Editing a minibinder against a CBS domain-containing protein

The target was a CBS domain-containing protein from Actinomycetes, possibly a single domain of it.

Target sequence: MPLLSARRLARRATLVTPDTPLAEAVRRAHTDHAGALVVVDHDGAPRGLVSEKAVTQTPEHRRPWVTVGDLTRGLEPDLTLPADLRGEALIEALRRAPAPEYLLLEPDGRVYGVLTVSDVDRTFTGI

Starting binder: SFEDFSEEEAEEAFEELAEEAERLGYGEDGVDRFSIFLLAVERFGYSDRLVEVYRRFVRRRRAQ

Co-folded model of the target and the binder:
């Protein structure tokens, strides 16, 4: 039985505001050793995710001119999960609302990180 | 139950689930492979054997 924990599998996220240039957001994520970008309001409330695919599809020369807000995938209720999820409960949550990435939240609503389905799958298969 | 399947039956079940996942369009958002496992969980329930058969299924398809 694989040891599943959303906290353990999660990628660290750099928190950015919608008006942040993508080039700056990527530089900050690199400096933070973060594997994800999460868009927040001025109050710190989460607004959405910038997917890894959206970043890689943006040519480097365009990144200073594109904001993270332009690339933000809206935060639907199905895209957020409690960071505490583990084991079979985690699998059930993923089954109920399939998506490539999820925002993980602390009980108080703060962003914990980002869970990617590919990372979960890799834990099962080792590849 | 899935525990009663032969190895051949378990492998056939995953081949059928892969076809079902494709028909349902589950792979469009990059979750194609894992969606097969999620369908298996829905059909048969979560178990250690289900995980092991899934792991072998994935490795077999990669070797192709």

All structures and binding effects here are model predictions, and experiments might show otherwise.

Variant 1. F34Y added a hydroxyl to a ring in the binder's helix 2 that lay against target V117, V120, D121 and F124. The variant's predicted grip was looser than that of the starting design, the first template. The pose shifted: Y34 hydrogen-bonded to target D121 and touched I91, R95 and F124, but left V117 and V120, while binder L38 lost target L94 and R95. The hydroxyl probably fitted poorly in this largely nonpolar spot.

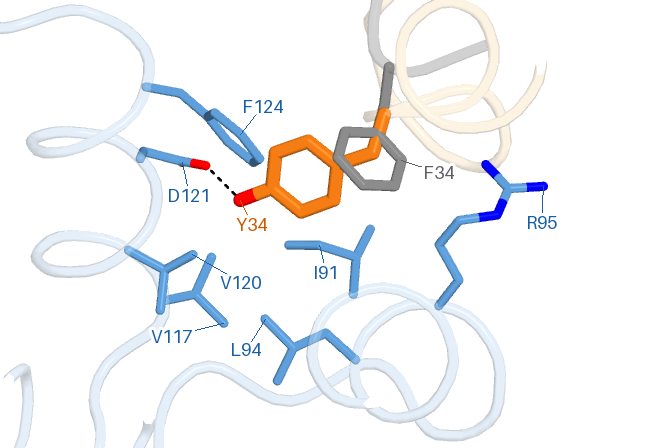
F34Y near target V117, V120, D121 and F124, with the old binder laid onto the new pose, the old side chain gray, the new one orange and target residues blue. Throughout, dashed lines are the polar contacts of just the one model drawn; the description keeps to bonds found in a majority of the models.

Variant 2. V31L+Y54H changed a helix 2 valine that grazed target P100 and a helix 3 tyrosine that hydrogen-bonded to target D121 and rested on F124 and T125. The predicted effect on binding was strongly negative. The complex could not be placed reliably. Losing the tyrosine's contacts was a plausible cause, but this variant alone could not separate the edits.

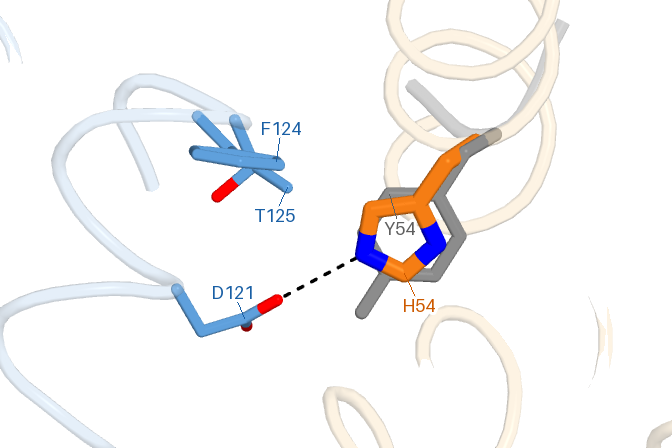
Y54H with target D121, F124 and T125.

Variant 3. S35Q+D48E lengthened a helix 2 serine with no stable target contact and a helix 3 aspartate that touched target M1. Together they raised predicted affinity, and the variant became the template. Q35 brushed target P98 and E48 stayed against M1, while binder Y46 lost target F124 and binder V58 lost target I127. Longer side chains may have suited the rim, and both new residues generally favor helices, but neither edit could be credited alone.

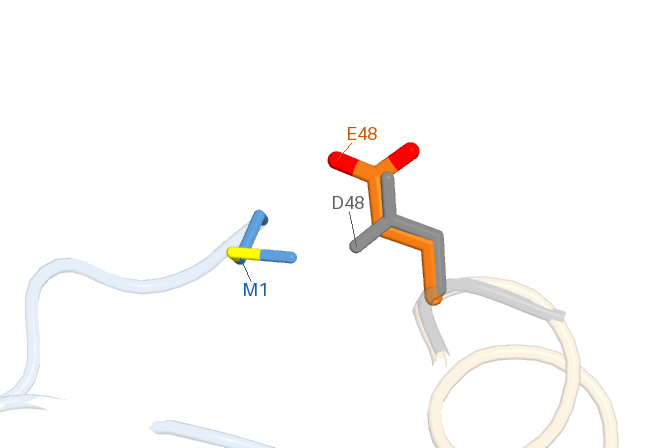
D48E with target M1.

Variant 4. S47T added a methyl group to a binder loop residue that had no lasting target contact. Binding was predicted to be stronger than the template's, and the edit was carried forward. T47 only grazed target M1, but binder Y46 regained target F124 and binder E42 settled against target R95, although binder F37 lost target I91. The branched threonine may have steadied the loop and positioned its neighbor.

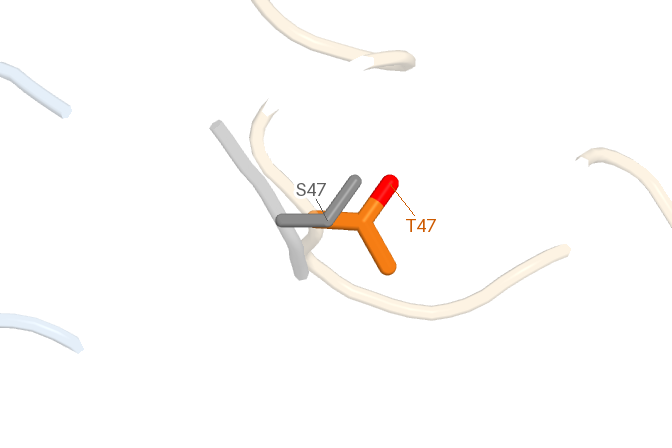
S47T, with no target residue close enough to be drawn.

Variant 5. R33M removed the charge from a helix 2 arginine that formed a salt bridge with target D121 and a hydrogen bond with T125. Modelled binding deteriorated against the template. M33 found no stable partner. Methionine is long and flexible but cannot pair with a carboxylate, which probably explained the loss.

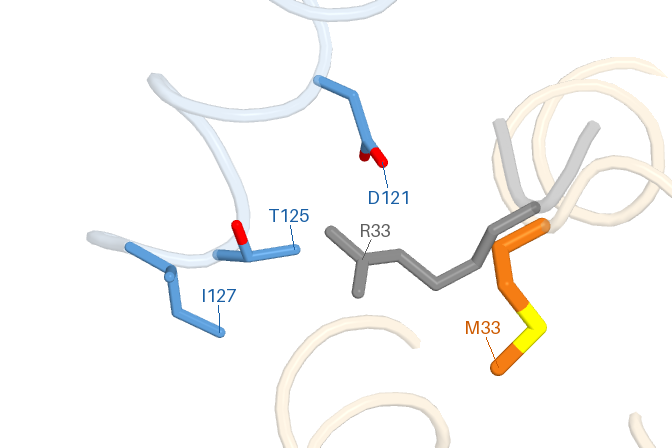
R33M with target D121, T125 and I127.

Variant 6. V41W put a large ring in place of a helix 2 valine that touched target I91. The predicted grip was no tighter or looser than before, and the template stayed. W41 reached target M1 and F124 as well as I91, but binder Y46 lost target E88 and I91, and binder R33 lost its hydrogen bond to target T125. The tryptophan seemed to trade existing contacts for its own.

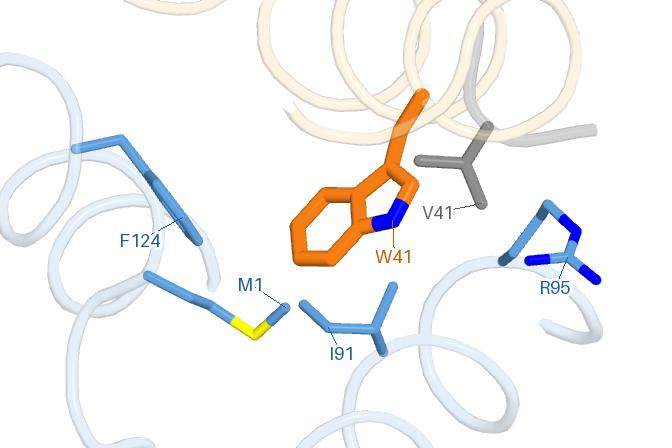
V41W with target M1, I91, R95 and F124.

Variant 7. V31L, now alone, enlarged a valine that had no consistent target contact in this template. The computed effect on binding was neutral, and the edit was not kept. L31 also stayed clear of the target. This tolerance pointed to Y54H as the likelier cause of the loss in variant 2, though the template had changed since then.

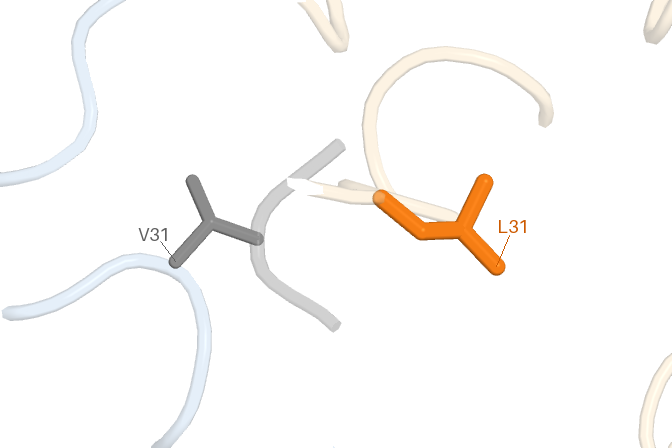
V31L, with the old binder laid onto the new pose and no target residue close enough to be drawn.

Variant 8. Y54V put a small, branched side chain in place of the tyrosine that hydrogen-bonded to target D121 and lay across D121, F124 and T125. It sharply lowered predicted affinity. No dependable binding arrangement emerged. Valine has neither the ring nor the hydroxyl, and presumably could neither cover this surface nor reach the aspartate.

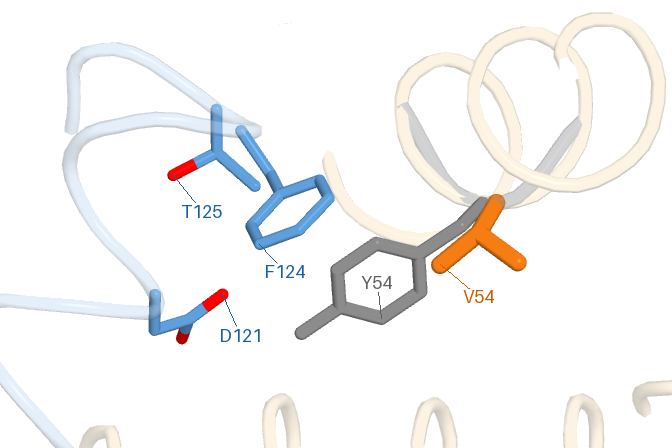
Y54V with target D121, F124 and T125, the variant laid onto the earlier design's pose.

Variant 9. F34K placed a positive charge where the phenylalanine touched target I91, V117, V120, D121 and F124. Predicted binding was far weaker than the template's. The binder's position on the target became uncertain. Although the acidic D121 was close, the site was mostly hydrophobic, so lysine probably gave up the ring's packing while bringing a charge that was costly to bury.

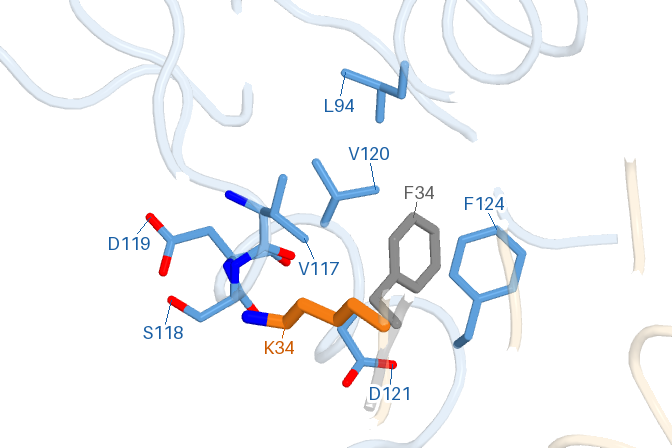
F34K with target L94, V117, V120, D121 and F124, the variant laid onto the earlier design's pose.

Variant 10. G30P replaced a glycine in the early part of helix 2 that made no regular target contact. Predicted binding improved, and this became the template. P30 rested against target S118, and binder V51 picked up target M1. Proline is often well tolerated in a helix's first turn, and here it may have stiffened the backbone while adding a small contact surface.

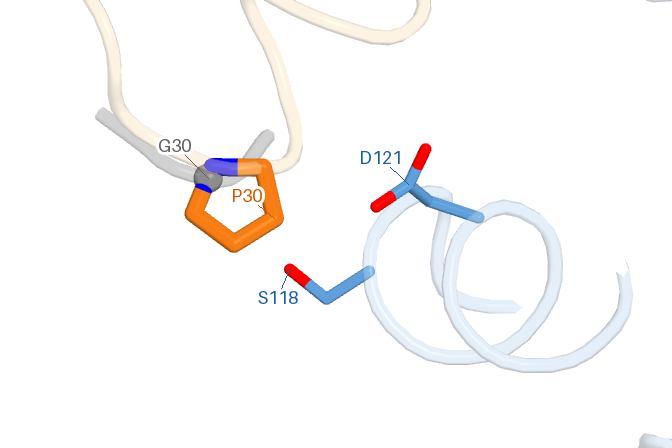
G30P with target S118 and D121.

Variant 11. R33K+Q35W changed the arginine paired with target D121 and the glutamine that skimmed target P98, A99 and V117. The predicted grip was much looser than before, so both edits were dropped. W35 lay against target P98 and A99, but K33 held no stable contact. The lost salt bridge echoed R33M and suggested that charge without arginine's reach and shape was insufficient, though the bulky tryptophan could also have contributed.

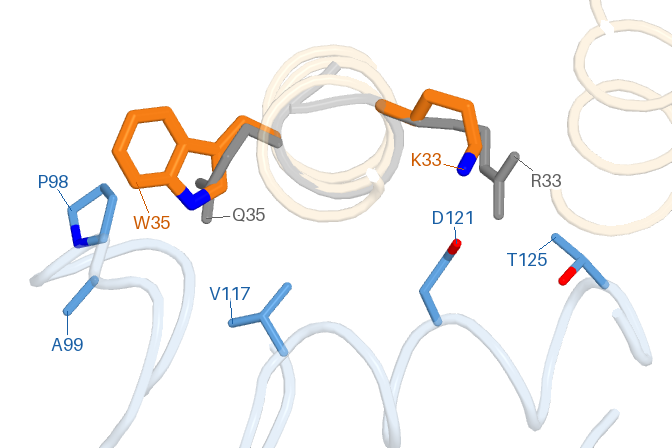
R33K+Q35W with target P98, A99, V117, D121 and T125.

Variant 12. F34I substituted an aliphatic side chain for the ring touching target V117, V120, D121 and F124. The predicted effect on binding was strongly negative. I34 kept the other partners but lost target F124, and binder V51 lost target M1. Taken with the tyrosine and lysine variants, this implied that the site favored a flat, wholly nonpolar ring, and that hydrophobicity alone was not enough.

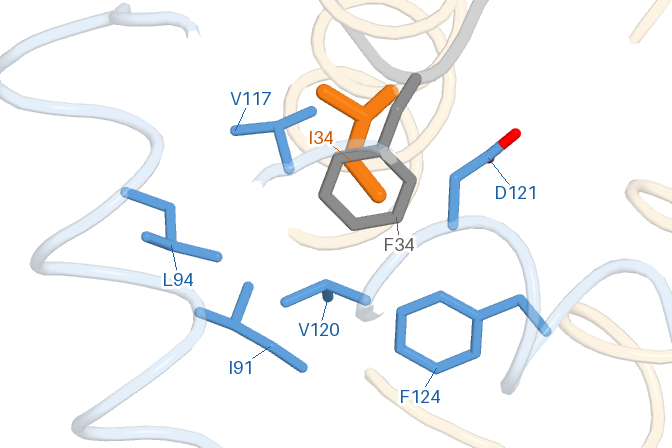
F34I with target V117, V120, D121 and F124.

Variant 13. V31A+T47S trimmed the valine, which now touched target P100, and reverted the loop threonine that grazed target M1. Predicted affinity was about unchanged, and the template stayed. A31 touched target V117 and its backbone hydrogen-bonded to S118, while S47 had no stable contact. Binder Y46 lost target F124, and binder E42 lost its salt bridge to target R95. Gains near position 31 may have offset the reversion, but neither edit was tried alone on this template.

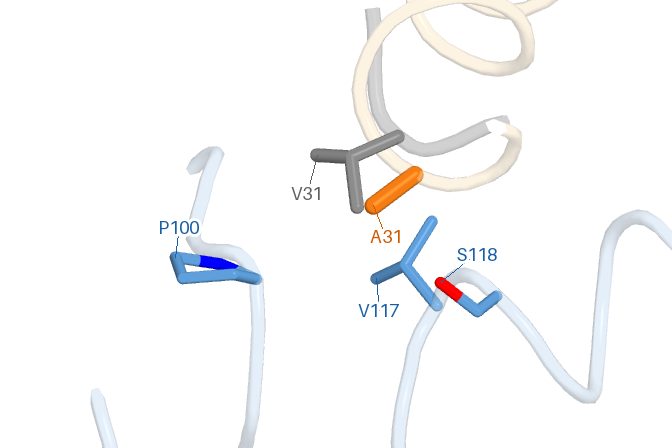
V31A with target P100, V117 and S118.

Variant 14. L38I moved the branch point of a helix 2 leucine that sat against target L94 and R95. Binding was predicted to be far weaker than the template's. I38 kept those partners and added target I91, so the contacts did not explain the drop. Branching next to the backbone may have strained the helix or its fit against the target.

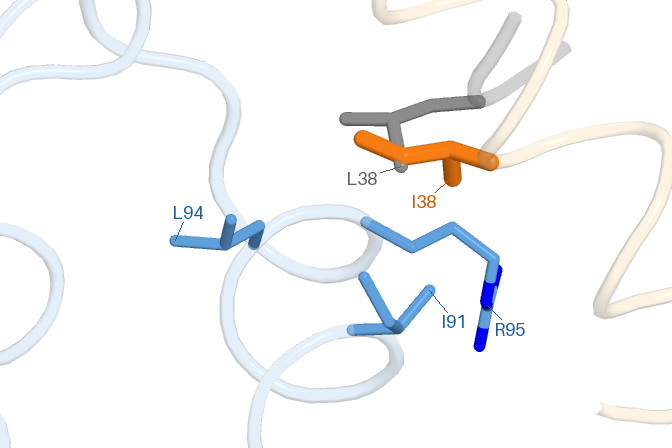
L38I with target I91, L94 and R95.

Variant 15. R62K exchanged one basic residue for another near the end of helix 3, where the arginine touched target I127. Modelled binding held steady, and the template was retained. K62 made the same contact, which probably needed only the long carbon stretch that both side chains share.

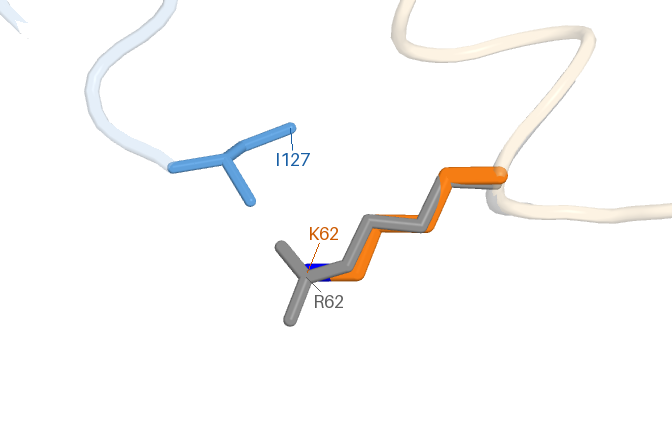
R62K with target I127.

Variant 16. Y54L put leucine in place of the tyrosine that hydrogen-bonded to target D121 and covered F124 and T125. The predicted grip was much looser than before. As with histidine and valine, the model could not settle on a complex. The position seemed to need tyrosine's combination of ring and far-reaching hydroxyl, though these variants did not show which mattered more.

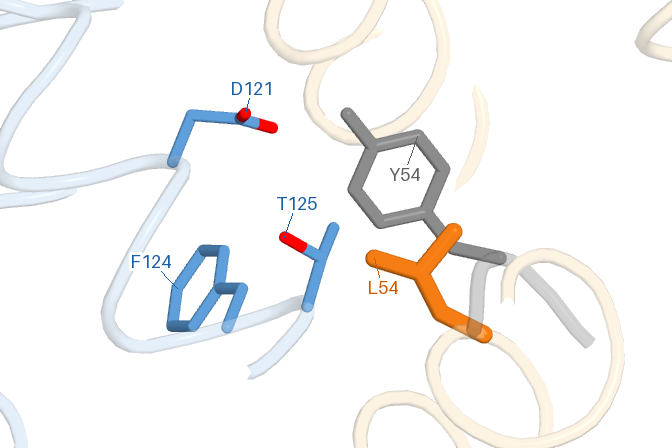
Y54L with target D121, F124 and T125.

Variant 17. Y46Q replaced the binder's loop tyrosine, which touched target M1, E88, I91 and F124. The computed effect on binding was negative. Q46 stayed against target E88 and I91 and hydrogen-bonded to the E88 backbone, but lost M1 and F124. The new bond apparently did not repay the loss of the ring's broad nonpolar coverage.

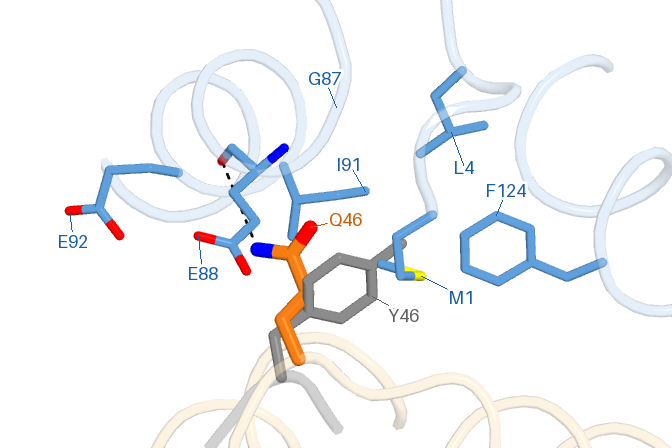
Y46Q with target M1, E88, I91 and F124.

The best design was variant 10, carrying G30P+S35Q+S47T+D48E. It had a confidently modelled interface and was predicted to bind far better than the starting design.

Final binder: SFEDFSEEEAEEAFEELAEEAERLGYGEDPVDRFQIFLLAVERFGYTERLVEVYRRFVRRRRAQ

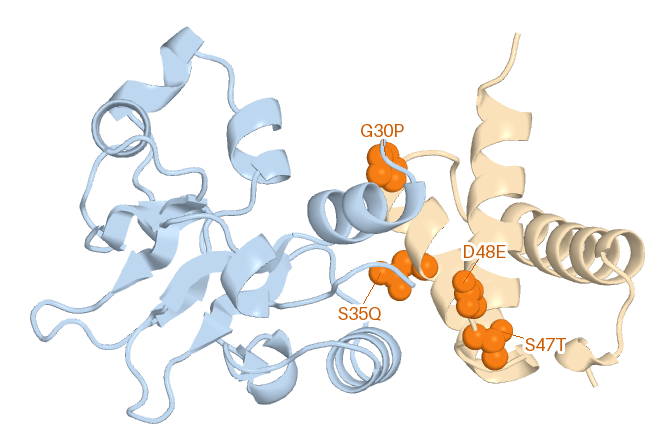
The final complex, with the target pale blue, the binder pale orange and side chains that differ from the start as orange spheres.

The predictions favored a binder that kept a closely fitted core around target D121 and F124. Binder position 34 needed phenylalanine against target V117, V120, D121 and F124. Binder R33 and Y54 supplied a salt bridge and a hydrogen bond to target D121, with the tyrosine also covering F124 and T125. Leucine was preferred at binder position 38, against target L94 and R95, and tyrosine at 46, across target M1, E88, I91 and F124.

The predicted gains came from modest edits around that core: proline at binder position 30 beside target S118, threonine at 47 in the loop, and glutamine at 35 together with glutamate at 48. Binder positions 31, 41 and 62 tolerated the substitutions tried without a predicted benefit. The predictions argued against adding a hydroxyl or charge at 34, removing the rings at 34, 46 or 54, giving up the salt bridge from 33, and even swapping leucine for isoleucine at 38.